# Substitutions in a minibinder designed against a UspA domain

Target, a UspA domain-containing protein from an Actinomycetota bacterium: MTTGNEPNLNEGSPRLTTFVVGVDVSPESLYSLDLAAAIGAPHDVKLVVVHVRTHPGSLGFTPGAAGEYEKSMHEVDDLVHVEVSKRLADYSGESTVVMRDGHVGHELLDVAEEVDADLVIIGHRSHGPVRDAILGSAAASTVHHSHRSVLVAIPPRVGD

Starting design, a 63-residue minibinder: MDDEDDEKSARARAILRMIFRFAARYGYSTPKGYRRDRRRGSITFEFVRGGVDNDLVFFVRPN

The two are predicted to dock like this:
Amino acid sequence: MTTGNEPNLNEGSPRLTTFVVGVDVSPESLYSLDLAAAIGAPHDVKLVVVHVRTHPGSLGFTPGAAGEYEKSMHEVDDLVHVEVSKRLADYSGESTVVMRDGHVGHELLDVAEEVDADLVIIGHRSHGPVRDAILGSAAASTVHHSHRSVLVAIPPRVGD
Amino acid sequence: MDDEDDEKSARARAILRMIFRFAARYGYSTPKGYRRDRRRGSITFEFVRGGVDNDLVFFVRPN
């Protein structure tokens, strides 16, 4: 939308401002981040990158298991920051990283509501060579419960 | 009410246009079809690249 004397750079289109992108260190989530940046860059969209820490239902009661789990969780957090920083180094818009705990779909959509996201982006790995991918639990939950548009990115399989 | 619904529809159309332009620029095929879910008020598009697995699935929520 033009505001007075500006050229028609945005004539006829609502301004899109914010994407929420779900990431972990999996290849499909990093692929979805790369796509989000590519899609958002022409519009200087703010990328709100969300990492949801999921907890195994049973760490067991082995001595030391909780400590090893917490160390691994911090290492994943650090890897997420490194991968996001690396991939968004040349991104023209704003970006931020948000860490949540819980169910991926629920936390992702909660953040999307908080920031009034225009689009929620999540990665999904194809479970086979067929063209019709069956959505996994996180992607399916996000799509099922979202009141916003959702883009599910599925990386192409290599070495087929 | 009607103004809010028009704004949500305009946002959804802008996102849809953006995704289709992105897909065309980056080598995704035109979707073979789409599914409308009237209960949810959503439309699903499936984009593929190189004739392999679905590489992009877009769920539009205009409402």

The site combined a target strand, V150 to I154, with a neighboring hydrophobic surface that included L16, L35, A38 and I39. The binder's third strand paired with the target strand, while its first helix lay across the hydrophobic surface. All structures and binding effects described here were inferred by computation, not observed experimentally. Each mutant was made from the best design so far and compared with it.

## 1. R11L and R61Q

This mutant came out behind the starting design in the prediction. In the binder's first helix, R11 had formed salt bridges with target D116 and D118, whereas leucine only packed against target P14. Glutamine at loop position 61 kept the contacts with target H147, R148 and S149 but lost the hydrogen bond to the S146 backbone. Either loss of polar bonding could have been responsible.

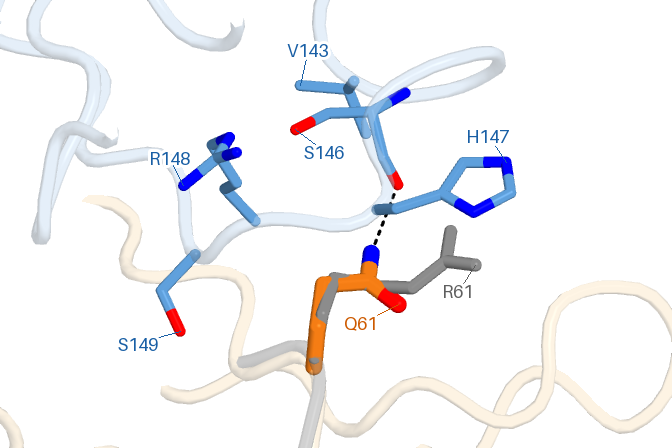
R61Q near target V143 and S146 to S149, with the old side chain in gray, the new one in orange and target residues in blue. Here and below, any dashes link polar atoms that lie close in one sampled model; a bond that most other predictions lack is treated as absent in the text.

## 2. R25Q

The prediction placed R25Q about level with the starting design. The arginine, in the binder's first helix, had only grazed target P42, and glutamine made no lasting contact, so there was probably little to lose.

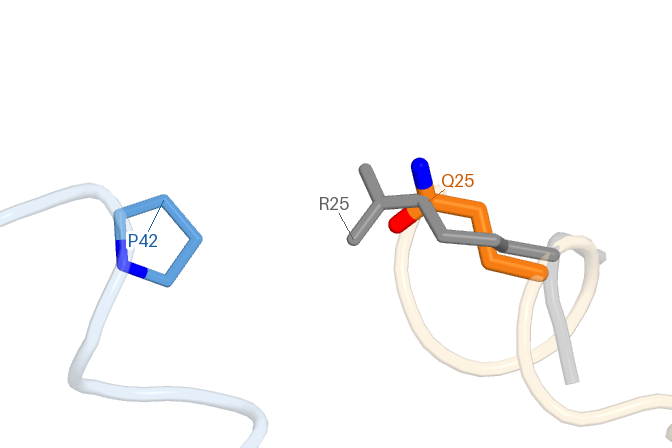
R25Q beside target P42.

## 3. I15N

I15N made no clear difference in the prediction. Isoleucine in the binder's helix had packed against target L16 and D118. Asparagine instead hydrogen-bonded to the D118 backbone, and binder R61 gained a bond to the backbone of target V143. These polar contacts may have offset the lost packing.

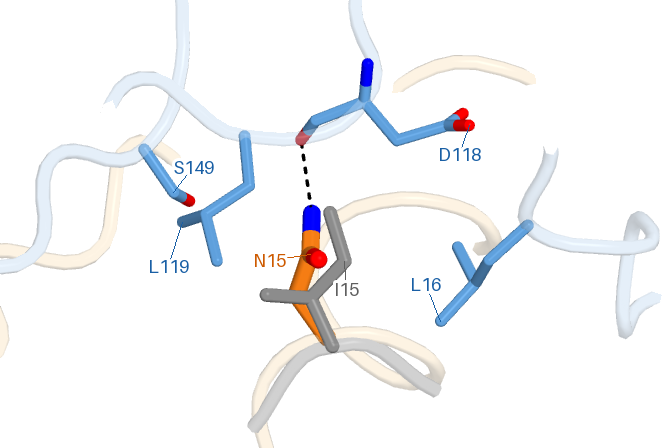
I15N with target L16, D118, L119 and S149.

## 4. L56P and F59W

Together, these substitutions came out behind in the prediction. The binder shifted, and its third strand lost the backbone bonds from D55 to target I154 and from V57 to target V152. Position 56 moved from target L151 and A153 to I154 and P155, while the backbone partner of position 59 changed from V150 to V152. Proline lacks an amide hydrogen and suits strands poorly, but the bulkier tryptophan could also have disturbed the pairing.

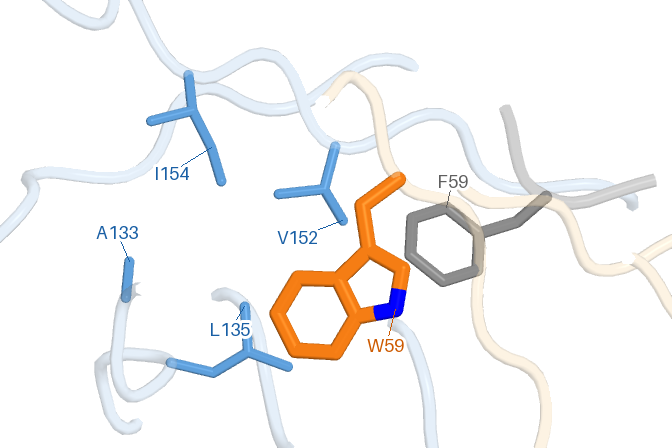
F59W with target A133, L135, V152 and I154, the old binder laid onto the new pose.

## 5. R25V

With R25V, the predicted standing was essentially unchanged. Like glutamine, valine gave up the binder's glancing contact with target P42 and found no steady replacement, again suggesting a peripheral position.

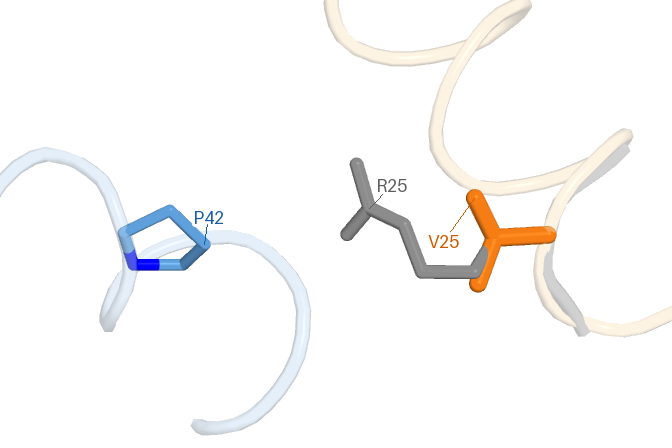
R25V beside target P42.

## 6. F59L

F59L roughly tied with the starting design in the prediction. On the binder's third strand, phenylalanine had packed against target V143 and V152 and formed a backbone bond with V150. Leucine merely brushed S149 and V150. The contacts did not explain why this loss was tolerated.

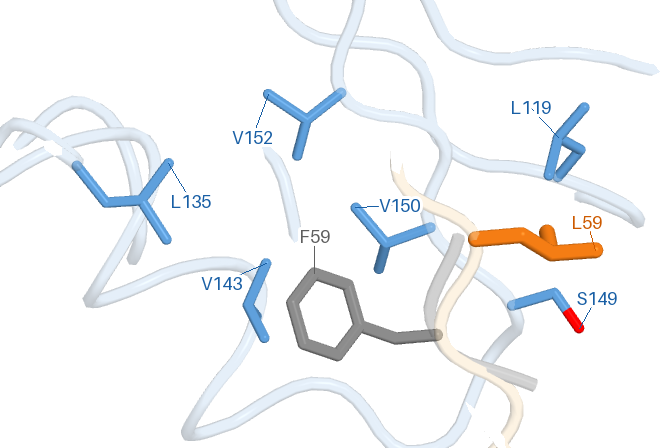
F59L among target L119, L135, V143, S149, V150 and V152.

## 7. I19Q

In the prediction, I19Q came out far behind. Binder I19 had reached from the helix to target I39 and L151, bridging the helical and strand parts of the site. With glutamine, the binder could not be placed reliably. A polar amide was probably a poor fit between these hydrocarbon side chains, which offered it no hydrogen-bonding partner.

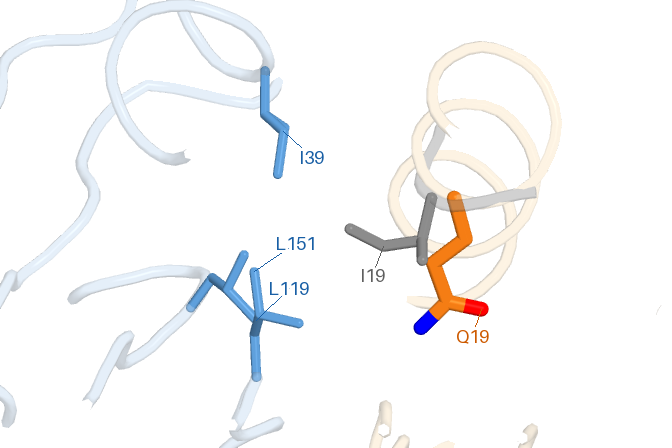
I19Q with target I39, L119 and L151.

## 8. R17H

This substitution was approximately neutral in the prediction. Binder R17, in the helix, had been in marginal contact with target S13, and histidine had no consistent partner. Binder R61 also stopped packing against target R148, with no evident penalty.

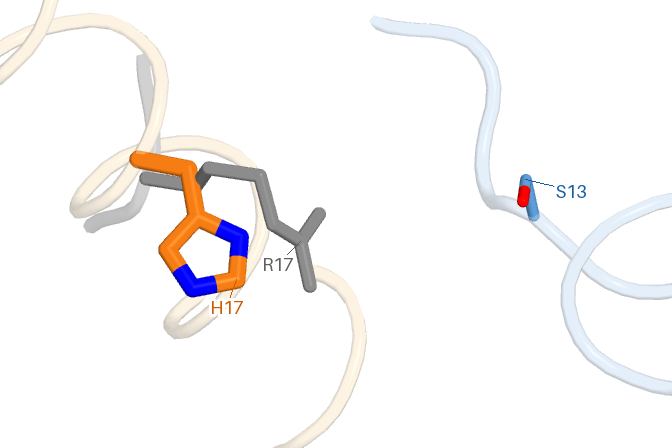
R17H beside target S13.

## 9. I15S and F22I

The pair fell far behind the starting design in the prediction, and no dependable binding arrangement emerged. Binder I15 had rested on target L16 and D118, and binder F22 had covered target L35, A38 and I39. Both helix side chains became smaller. Since polar asparagine had been tolerated at 15, loss of the ring at 22 was a plausible cause, although it was not isolated here.

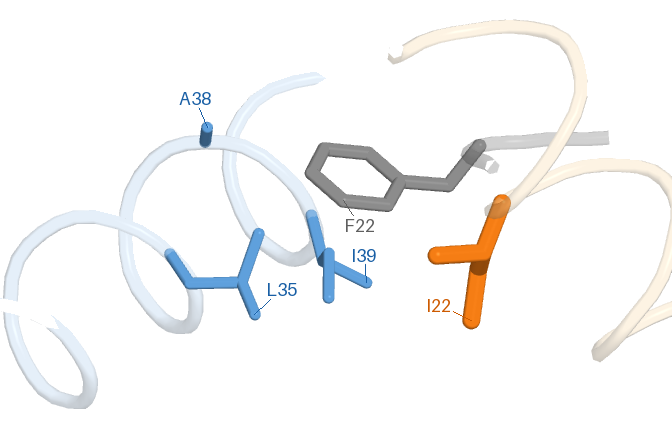
F22I with target L35, A38 and I39.

## 10. F22L and V57Y

This combination came out behind in the prediction. Leucine at binder position 22 still touched target L35 and I39 but no longer reached A38. Tyrosine at 57 preserved the strand's backbone bond with target V152 and added packing against L135. Elsewhere, binder E46 gained a salt bridge with target R131, while binder R11 lost its bridge with D116. Reduced coverage of the target helix may have outweighed the gains, but neither substitution could be blamed alone.

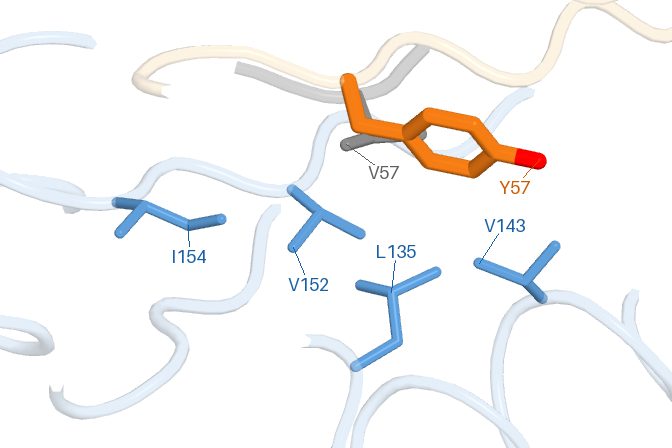
V57Y with target L135, V143, V152 and I154.

## 11. I15V and D55R

The mutant came out ahead in the prediction and became the best design so far, so both substitutions were carried forward. Valine in the binder's helix kept the packing against target L16 and D118 and added L119. On the third strand, arginine retained the backbone bond with target I154 and also packed against that residue, as its long aliphatic stem allows. Binder N54 and R61 gained hydrogen bonds to target Y31 and the V143 backbone, respectively, although binder L56 lost contact with L151. Better packing at either substituted position could have produced the gain.

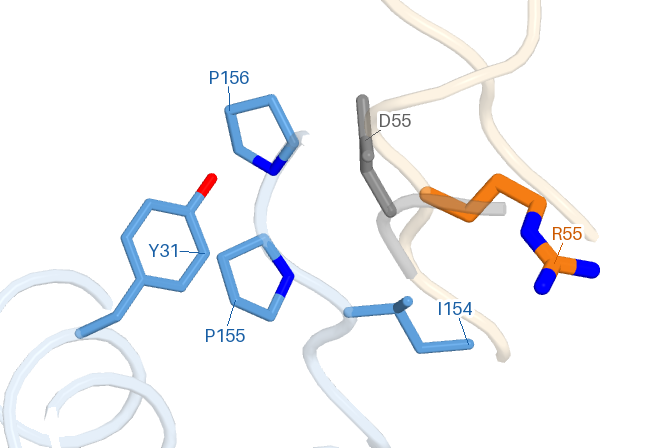
D55R with target Y31, I154, P155 and P156.

## 12. I19P and F22A

These substitutions left the mutant far behind the best design so far in the prediction. Binder I19 and F22 had together covered target L35, A38, I39 and L151, and without them the complex had no reliable geometry. Alanine removed the aromatic ring, and proline probably distorted the helix as well. Either change might have been enough.

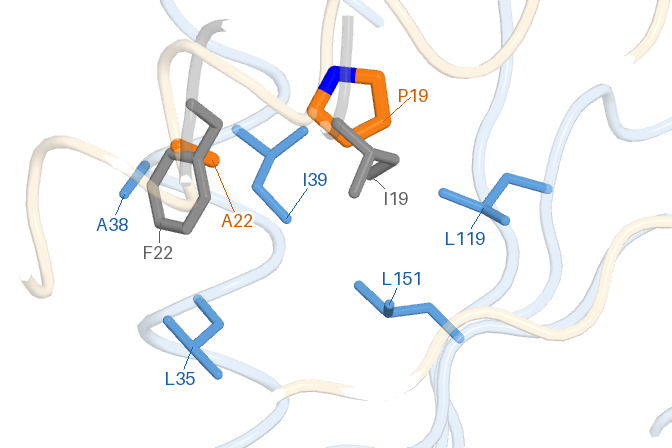
F22A and I19P with target L35, A38, I39, L119 and L151, the mutant laid onto the earlier design's pose.

## 13. F58L

F58L came out ahead in the prediction and joined I15V and D55R in the best design so far. Phenylalanine on the binder's third strand had touched target L119, S149, V150 and L151, whereas leucine touched only L151. However, binder L56 regained L151, and binder R49 and V52 picked up packing against target L35 and P156, respectively. Some contacts disappeared, including the hydrogen bond from binder Y28 to target Y31. The smaller side chain may have let the surrounding interface settle more favorably.

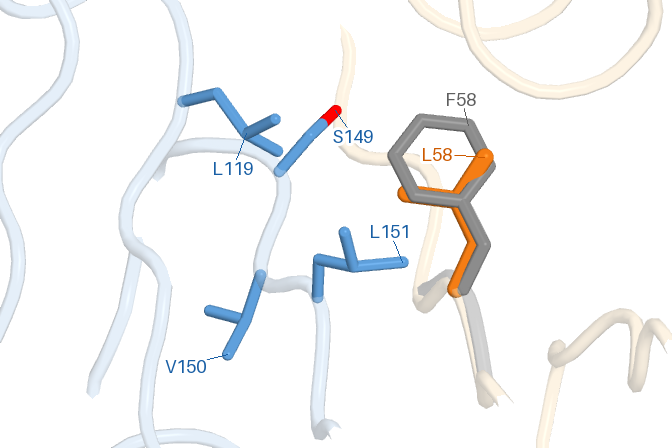
F58L with target L119, S149, V150 and L151.

## 14. F22Y and K32T

The prediction put this mutant behind the best design so far. Tyrosine at binder position 22 touched the same target residues as phenylalanine, L35, A38 and I39, and neither side chain at loop position 32 had a stable target contact. The packing that binder R49, V52 and L56 had gained with F58L disappeared. The added hydroxyl may have suited the nonpolar patch poorly, though an indirect effect of K32T could not be excluded.

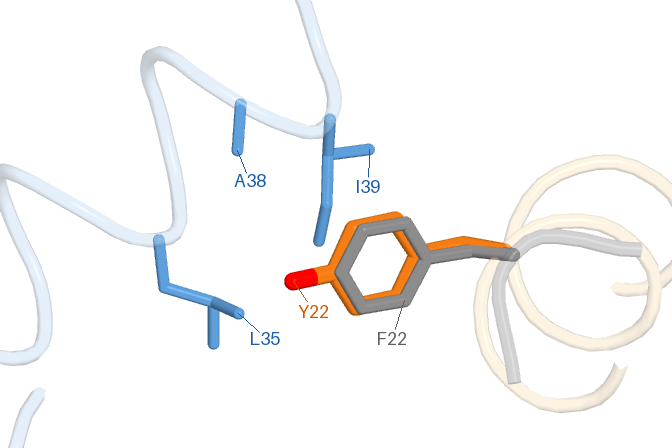
F22Y with target L35, A38 and I39.

## 15. F22V

On its own, F22V came out far behind in the prediction. Valine in the binder's helix reached target I39 but neither L35 nor A38, and binder R49 also lost L35. A new salt bridge between binder R55 and target D132 did not compensate. This mutant isolated the effect of position 22 and suggested that a short hydrophobic side chain could not span the patch.

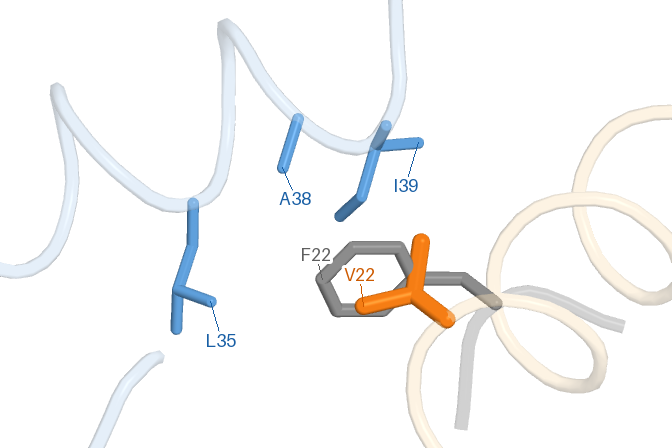
F22V with target L35, A38 and I39.

## 16. V57I

V57I was about even with the best design so far in the prediction and was not kept. Isoleucine maintained the binder strand's backbone bond with target V152 and added packing against I154. Both side chains are β-branched and suit a strand, and the extra contact apparently mattered little.

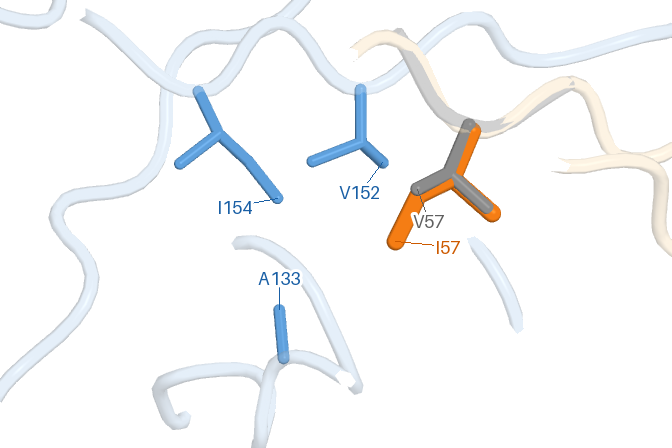
V57I with target A133, V152 and I154.

## 17. F22L and R61L

This double mutant came out behind in the prediction. Leucine at binder position 22 contacted target A38 and I39 but missed L35, again covering only part of the patch. Leucine at 61 kept the R148 packing and the main-chain bond to target S149, but could not reproduce arginine's hydrogen bonds to the V143 and S146 backbones. Either loss could have contributed.

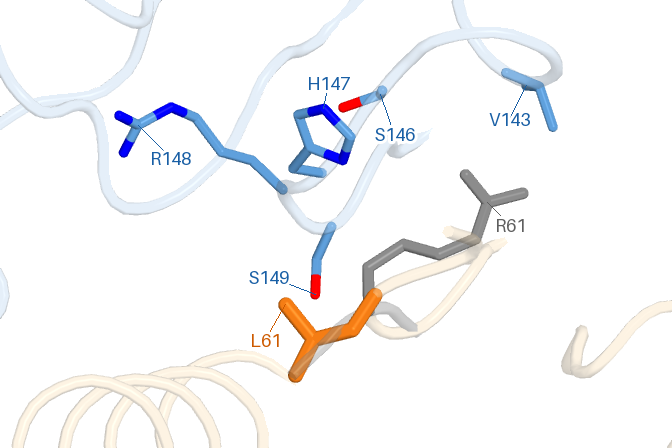
R61L with target V143, S146, H147, R148 and S149.

## The final design and the target's preferences

The best design overall carried I15V, D55R and F58L. It came out far ahead of the starting design in the prediction, with a confidently modelled interface.

Final design: MDDEDDEKSARARAVLRMIFRFAARYGYSTPKGYRRDRRRGSITFEFVRGGVDNRLVLFVRPN

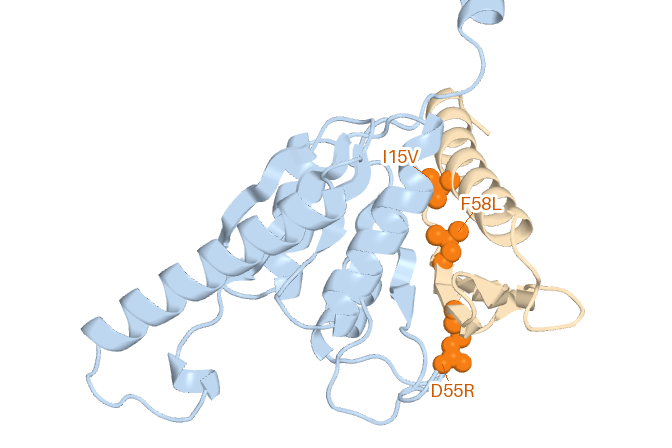
The final complex, with the target in pale blue, the binder in pale orange and side chains that differ from the start as orange spheres.

The predictions favored a hydrophobic helix face with isoleucine at binder position 19, against target I39 and L151, and phenylalanine at 22, spanning target L35, A38 and I39. Glutamine at 19 and valine at 22 were each very costly alone, and every mutant that replaced F22 fell behind. Binder M18 also packed into this surface but was never varied.

They also favored an intact strand pairing, with binder residues 55, 57 and 59 bonded to the backbone of target I154, V152 and V150. Leucine was preferred to phenylalanine at 58, and valine at 15 with arginine at 55 helped as a pair. Binder R11, facing acidic target D116 and D118, and R61, bonding to the target backbone, appeared worth keeping, although they were replaced only in double mutants. Binder positions 17 and 25 tolerated change, as did 57 with isoleucine and 59 with leucine.

The changes to avoid, on these predictions, were a polar side chain at 19, a smaller one at 22 and, less certainly, proline in the contacting helix or strand.